Mutating a nanobody against small t antigen

The target is small t antigen: MDHTLTRDESKLLMELLNLPMEQYGNFPLMRKAFLQKCKILHPDKGGDQETAKMLISLYKRLEAEVQSLNTDDCFTTDQVCEISNMIFLKDWRTCRMGSVKCTCLFCLLKREHKQQLIGRPKVWGTCYCFNCYILWFGLEHTYDIFLSWKALIAITPFRNLNI

The starting nanobody, numbered sequentially along its chain: QVQLVESGGGLVQAGGSLRLSCAASGFTSDIRVMAWFRRAPGKEREFVAAIFLFIGYTWYTDSVKGRFTISRDHAKNTVSLQMNSLRPEDTAVYYCAASTDIYRVREVEAYEYWGQGTRVTVSA

Folding the sequences together gives this model.
Amino acid sequence: MDHTLTRDESKLLMELLNLPMEQYGNFPLMRKAFLQKCKILHPDKGGDQETAKMLISLYKRLEAEVQSLNTDDCFTTDQVCEISNMIFLKDWRTCRMGSVKCTCLFCLLKREHKQQLIGRPKVWGTCYCFNCYILWFGLEHTYDIFLSWKALIAITPFRNLNI
Amino acid sequence: QVQLVESGGGLVQAGGSLRLSCAASGFTSDIRVMAWFRRAPGKEREFVAAIFLFIGYTWYTDSVKGRFTISRDHAKNTVSLQMNSLRPEDTAVYYCAASTDIYRVREVEAYEYWGQGTRVTVSA
């Protein structure tokens, strides 16, 4: 529940998809590659059965864990952070207290939640702030749970964050 | 031009160990997997083990799992096969192979480049 695939599993998935790791989280591209490789791995084409099982298992596990996301956007949050100076969290202790001056993702998403005109979202994916994450999944307000949130936000299309 | 040179074969008693090495040269960025195959007398070549060169993921045939270990050395551009607990049925000529095709890892026809082979004999 805390994260999707392990790092080694993600590397294997991207190798089998024949995509560079910097495209991790580009779900339209990854889905296109997955469908193409399934055709190549078909028994009629001489594909290795064990390789096909591995690719399908890895892809379906990732798909199941992020299926609530609309993945049409090409840029993930992690990709945006890599290009810009935006960081996920400046300081755990002060950012938890609601600093309005901080421009890290944790604080920006927290302020986006406060600016909503309607009540607290009932479905994950309409607000991505950490507080909604812990409430929707019944989690503790701890640094370890922040790390699981960070991993999920990293693969979320940046435009879906509404910031 | 891609060239593969095996070494490390020889005669060993059952239960013993050998380490095979495959030195590769002339690789292009397109080569993604290296493997070991073996051919016992009167038999066709069969898959033994493979390694994905970029990420280190490994594949083994069932009869060698737990006894053989394939590994790579990026700095020396070599792939090794550590063979432990050898049995007489492991007697074969062992061939190093390389391919761009990671989707047919176990199939001999998928491998484009081959070494000349190194003989391993396991006495009873």
């Amino acid at each position: 529940m805390d994260h999707t695939l392990t790092r080694d599993e993600s590397k294997l998935l991207m190798e089998l998809l024949n995509l560079p790791m910097e495209q991790y989280g580009n779900f339209p591209l990854m889905r296109k590659a997955f469908l193409q490789k399934c055709k190549i791995l078909h028994p009629d084409k001489g594909g290795d059965q064990e390789t096909a099982k591995m690719l399908i298992s890895l892809y379906k596990r990732l798909e199941a864990e992020v299926q609530s996301l609309n993945t049409d956007d090409c840029f993930t949050t992690d990709q945006v952070c890599e290009i810009s100076n935006m960081i996920f969290l400046k300081d755990w202790r002060t950012c938890r207290m609601g600093s309005v001056k901080c421009t890290c993702l944790f604080c920006l998403l927290k302020r986006e939640h406060k600016q909503q005109l309607i009540g607290r979202p009932k479905v994950w994916g309409t607000c991505y702030c950490f507080n909604c994450y812990i409430l929707w999944f019944g989690l503790e307000h701890t640094y370890d749970i922040f790390l699981s949130w960070k991993a999920l936000i990293a693969i979320t299309p940046f435009r879906n964050l509404n910031i | 031009q891609v060239q593969l040179v095996e070494s490390g074969g020889g005669l060993v008693q059952a239960g013993g160990s050998l380490r095979l090495s495959c030195a590769a040269s002339g690789f292009t960025s397109d080569i993604r997997v290296m493997a070991w195959f073996r051919r016992a007398p009167g038999k066709e070549r069969e898959f033994v083990a493979a390694i994905f060169l970029f990420i280190g993921y490994t594949w083994y045939t069932d009869s060698v799992k737990g006894r053989f270990t394939i590994s790579r050395d990026h700095a020396k551009n070599t792939v090794s096969l550590q063979m432990n607990s050898l049995r007489p049925e492991d007697t074969a000529v062992y061939y190093c192979a390389a391919s761009t095709d990671i989707y047919r890892v176990r199939e001999v026809e998928a491998y484009e480049y081959w070494g000349q082979g190194t003989r391993v004999t396991v006495s009873a």

All structures and effects described here come from computation, not from experiment.

Problem: What does I55E, in the nanobody's CDR2 loop, do to the starting design?

Solution: It is predicted to weaken binding greatly. I55 rests against the target's L12 and E15, whereas the variant cannot be placed reliably. A negative charge beside E15 is probably repelled.

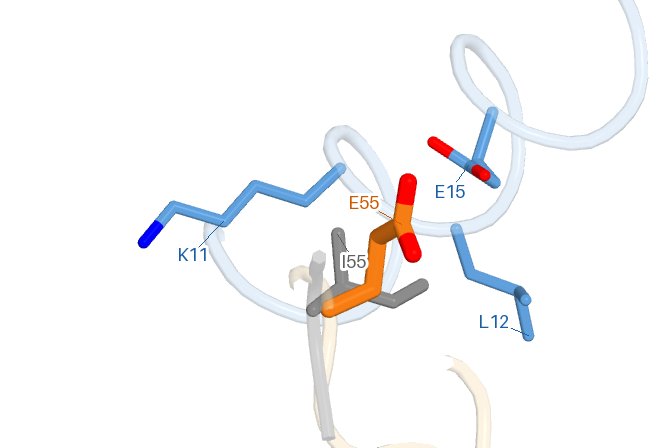
I55E laid onto the earlier pose, with the old side chain gray, the new one orange and target K11, L12 and E15 blue. Each close-up shows one of several predicted models, with close polar atoms joined by dashes; a bond that most other predictions lack is treated as absent in the text.

Problem: How does R32L, in CDR1, fare?

Solution: The variant is predicted to bind far worse. R32 forms a salt bridge with target E15 and hydrogen bonds to N18 and the E15 backbone. Leucine's side chain can do none of this, which may be why no dependable pose emerges.

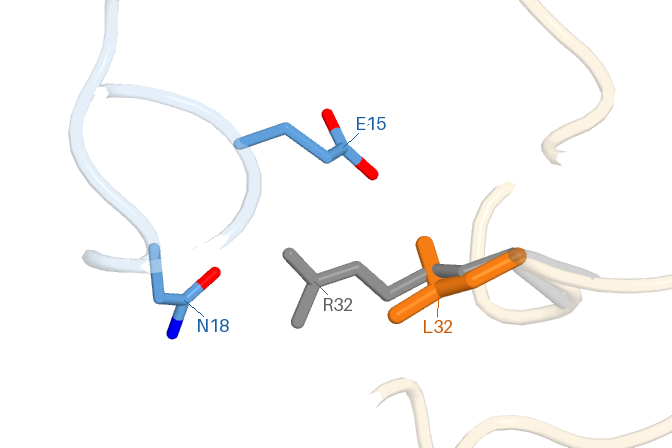
R32L laid onto the earlier pose, beside target E15 and N18.

Problem: Y103F removes a hydroxyl from CDR3. What follows?

Solution: The mutation is predicted to be very damaging. Y103 lies among target L16, K37, I40 and L41, hydrogen bonds to the L16 backbone, and pairs backbone to backbone with D48. Phenylalanine keeps the ring, yet its binding pose is uncertain, suggesting that the hydroxyl helps anchor the loop.

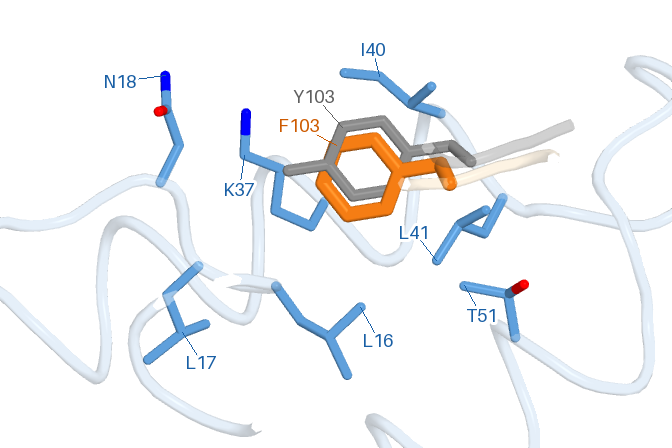
Y103F among target L16, K37, I40 and L41.

Problem: What if CDR2 takes a small polar residue, through I55S?

Solution: The modelled interface improves greatly, making this the best design so far. Serine keeps isoleucine's contact with target L12, adds K11, and hydrogen bonds to E15 through both side chain and backbone. A small donor seems to suit that carboxylate better than a hydrocarbon does. Nearby, binder F54 gains contact with target K11, although binder R32 loses its salt bridge and its hydrogen bond to target N18.

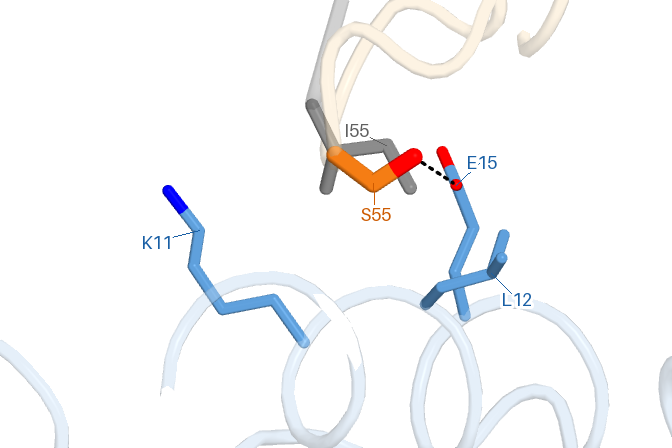
I55S beside target K11, L12 and E15.

Problem: With S55 carried forward, what does the larger ring of Y103W do?

Solution: It is predicted to destabilize the complex severely. Tryptophan reaches target T51 and L55 but gives up I40 and the bond to the L16 backbone, while binder R32 and R104 also lose contacts. Its bulk may shift the nanobody.

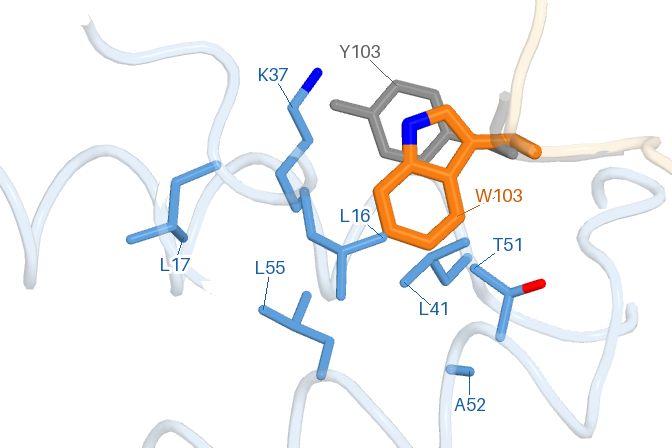
Y103W among target L16, K37, L41, T51 and L55.

Problem: E107R reverses a charge in CDR3. What is the effect?

Solution: It is predicted to be advantageous, and it joins S55 in the best design so far. E107 has no lasting contact, whereas arginine lies against target G46, and binder R104 gains a hydrogen bond to the target's K45 backbone. Positive charge plausibly also suits a region bearing the target's acidic D48 and E50.

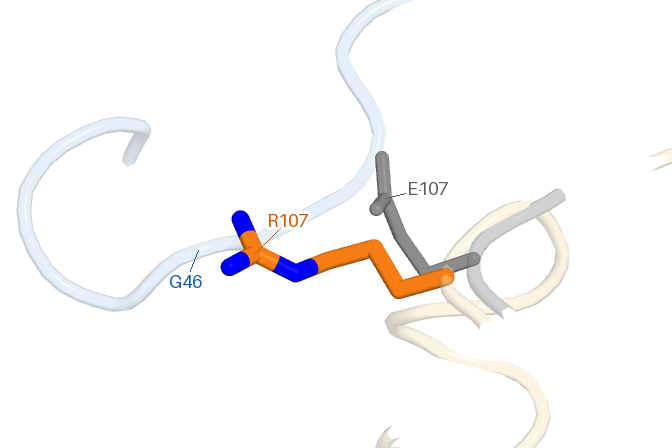
E107R beside target G46.

Problem: Next door in CDR3, what comes of R106L?

Solution: The modelled interface deteriorates sharply. R106 lies against target D48 and E50 and forms a salt bridge with D48. Leucine still touches D48 and bonds to it through the backbone, but this apparently cannot replace the charge pair and the E50 contact.

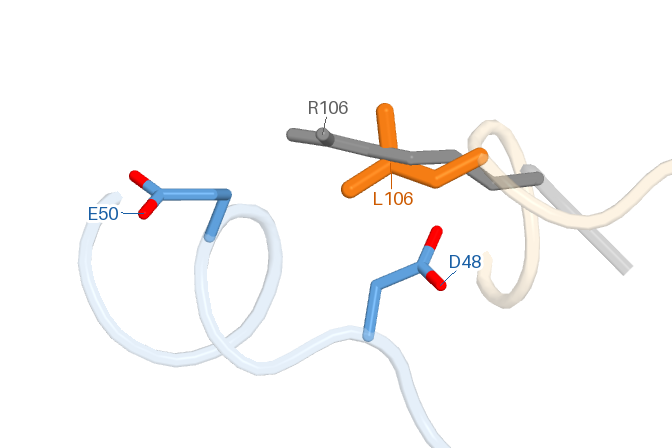
R106L beside target D48 and E50.

Problem: W59N trades a large CDR2 ring for a small amide. Does it matter?

Solution: The mutation is predicted to be tolerated, with no real change, and is not kept. W59 rests on target E50 and T51, while asparagine makes no persistent contact. The contacts do not explain why this loss costs so little.

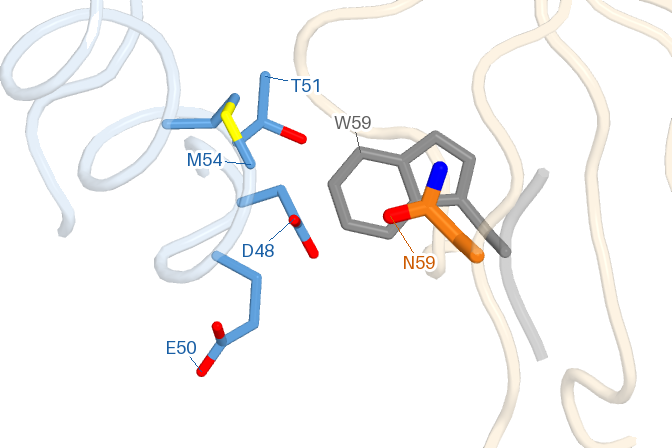
W59N near target D48, E50, T51 and M54.

Problem: What does L53Y, also in CDR2, bring?

Solution: Predicted binding stays about level, so L53 remains. Both residues merely graze target E15, so this position probably contributes little.

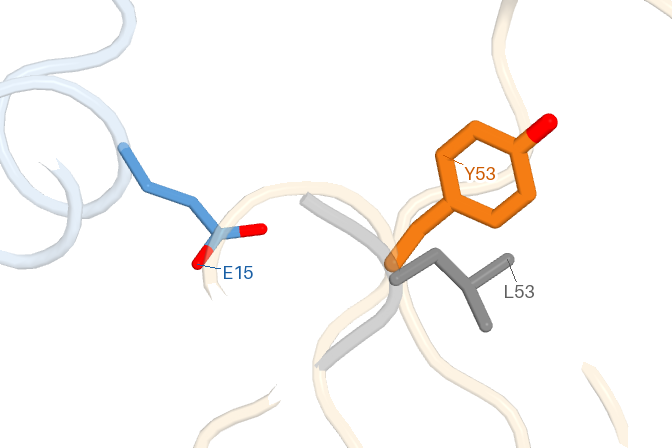
L53Y near target E15.

Problem: How does the complex respond to I102H in CDR3?

Solution: Binding is predicted to weaken greatly. I102 sits against target E15 and L16, and histidine exchanges that packing for a hydrogen bond to the E15 backbone. Binder R32 loses its own bond to that backbone, and Y103 and R104 lose contacts too. A nonpolar side chain seems to fit better here.

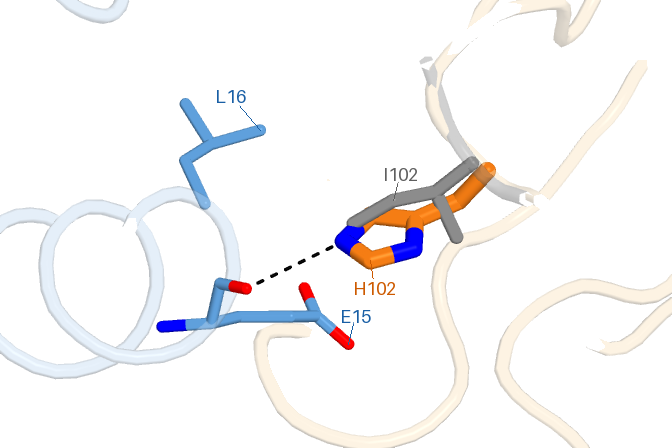
I102H beside target E15 and L16.

Problem: S55Y puts the hydroxyl of this CDR2 residue on a ring. What happens?

Solution: This variant is predicted to bind far worse. Tyrosine only brushes target L12 and E15, serine's hydrogen bonds disappear, and binder F54 loses its backbone bond to E15 and its contacts with target K11 and M21. Taken with isoleucine and glutamate, this suggests that the position needs a donor that is also small.

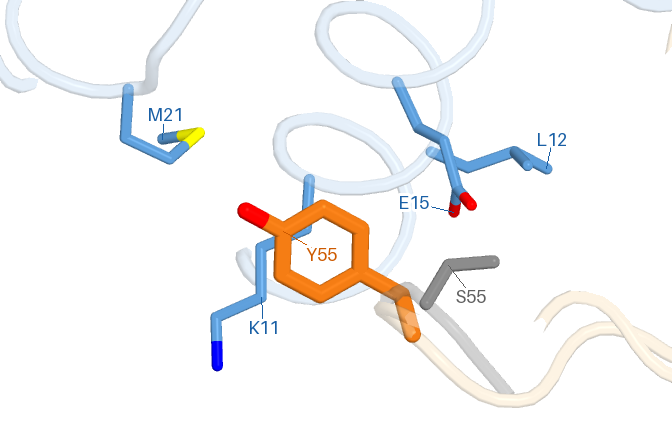
S55Y near target K11, L12, E15 and M21.

Problem: What about a neutral polar residue in CDR3, through R106N?

Solution: The prediction is strongly damaging. Asparagine hydrogen bonds to target D48 but lacks arginine's salt bridge and its contact with E50. As with leucine, the likely shortfall is in charge and reach.

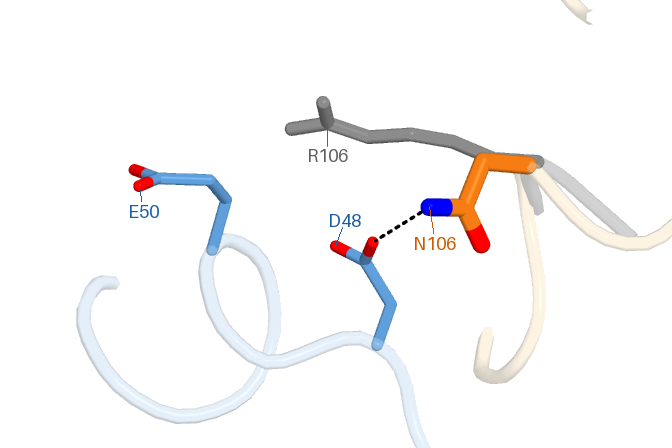
R106N beside target D48 and E50.

Problem: Y103L replaces an aromatic ring in CDR3 with a branched chain. How does it do?

Solution: The modelled interface deteriorates greatly. Leucine keeps target I40, L41 and the backbone pairing with D48, but loses L16 and K37. Like phenylalanine and tryptophan, it lacks the hydroxyl, so tyrosine's combination of shape and hydrogen bonding appears to matter.

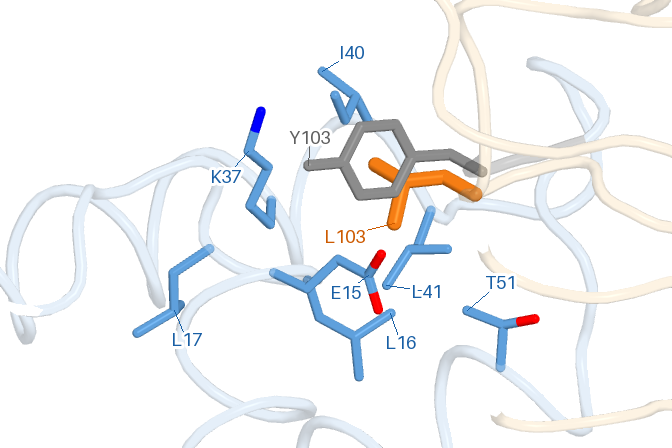
Y103L among target L16, K37, I40 and L41.

Problem: One step along CDR3, what does R104V do?

Solution: It is predicted to destabilize the complex markedly. R104 hydrogen bonds to the backbone of target I40 and K45 and lies against G46, while valine only skims G46, G47 and D48. Exposed backbone carbonyls probably favor a long side chain that donates hydrogen bonds.

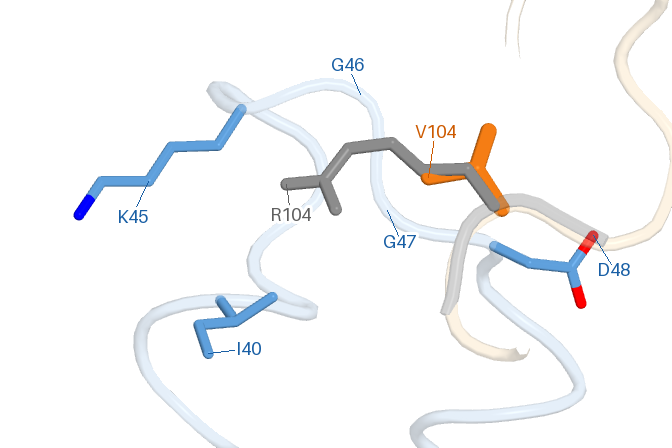
R104V near target I40, K45, G46, G47 and D48.

Problem: V105I adds a single carbon to CDR3. Does that register?

Solution: It is predicted to strengthen binding, and the best design so far now carries S55, I105 and R107. Valine and isoleucine both rest on target D48, so the contacts leave the gain unexplained. Isoleucine may simply fill the space more snugly.

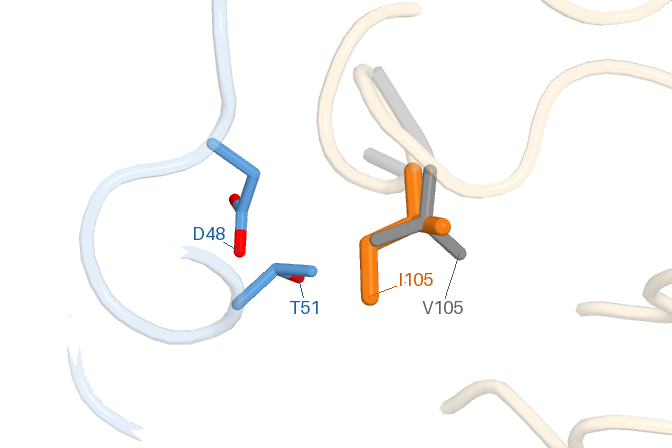
V105I near target D48 and T51.

Problem: What results from shrinking a CDR2 side chain with F54V?

Solution: Predicted binding is essentially unchanged, and F54 stays. Valine loses target K11 and M21, and binder S55 loses some packing, but the contact and backbone hydrogen bond with target E15 survive. That bond may matter more than the ring.

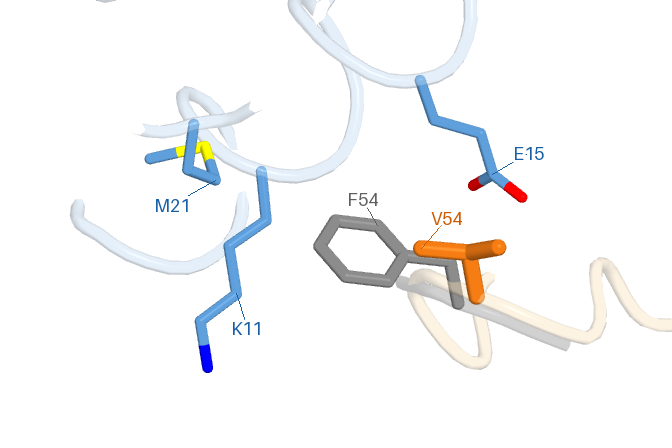
F54V near target K11, E15 and M21.

Problem: How does W59N fare in a trial with I105 present?

Solution: This time it is predicted to bind worse, so W59 is retained. Tryptophan now covers target M54 as well as E50 and T51. Asparagine offers only a hydrogen bond to E50, and binder R106 loses its contact with that residue. The added packing on M54 may be why the ring counts for more in this design.

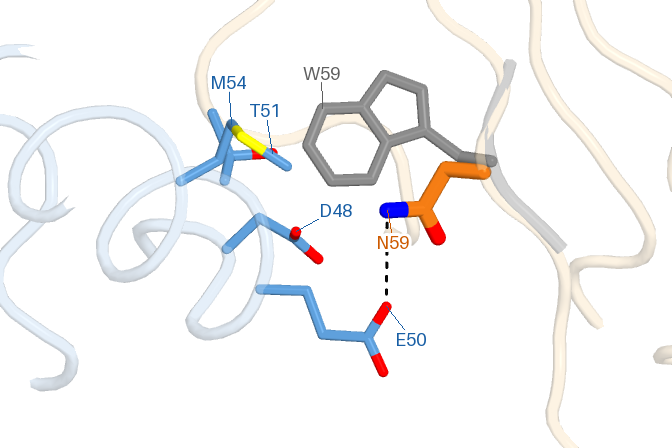
W59N beside target D48, E50, T51 and M54.

The best design overall carries I55S, V105I and E107R and is predicted to bind far better than the start: QVQLVESGGGLVQAGGSLRLSCAASGFTSDIRVMAWFRRAPGKEREFVAAIFLFSGYTWYTDSVKGRFTISRDHAKNTVSLQMNSLRPEDTAVYYCAASTDIYRIRRVEAYEYWGQGTRVTVSA

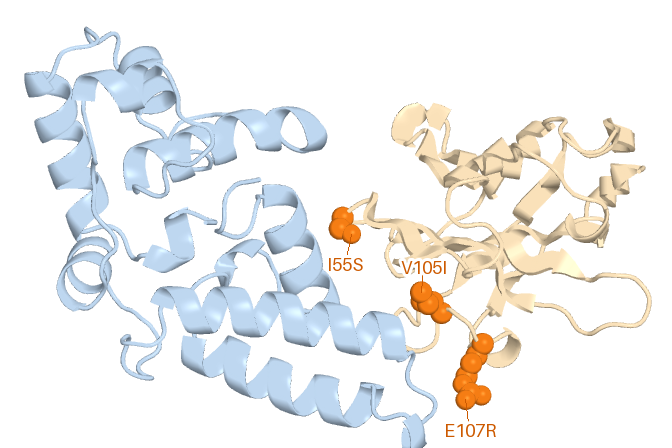
The final complex, with the target pale blue, the binder pale orange and the side chains from I55S, V105I and E107R as orange spheres.

The predictions favor a binder that holds two neighboring regions of this target. At the helix bearing target L12, E15 and L16, they favor hydrogen bonds to E15 from binder R32, a small donor at 55 and the backbone at 54, surrounded by packing from F52, Y57 and a nonpolar I102. Binder Y103 links this helix to target K37, I40 and L41, and appears to need both its ring and its hydroxyl.

Along the target stretch from K45 to E50, they favor long, positive side chains: binder R104 and R107 for the exposed backbone, and R106 for target D48. Binder I105 and W59 add packing, while 53 and 54 tolerate the side chains tried. The changes to avoid, as modelled, are bulk or negative charge at 55, histidine at 102, replacing the tyrosine at 103, and trading the arginines at 32, 104 or 106 for shorter, neutral residues.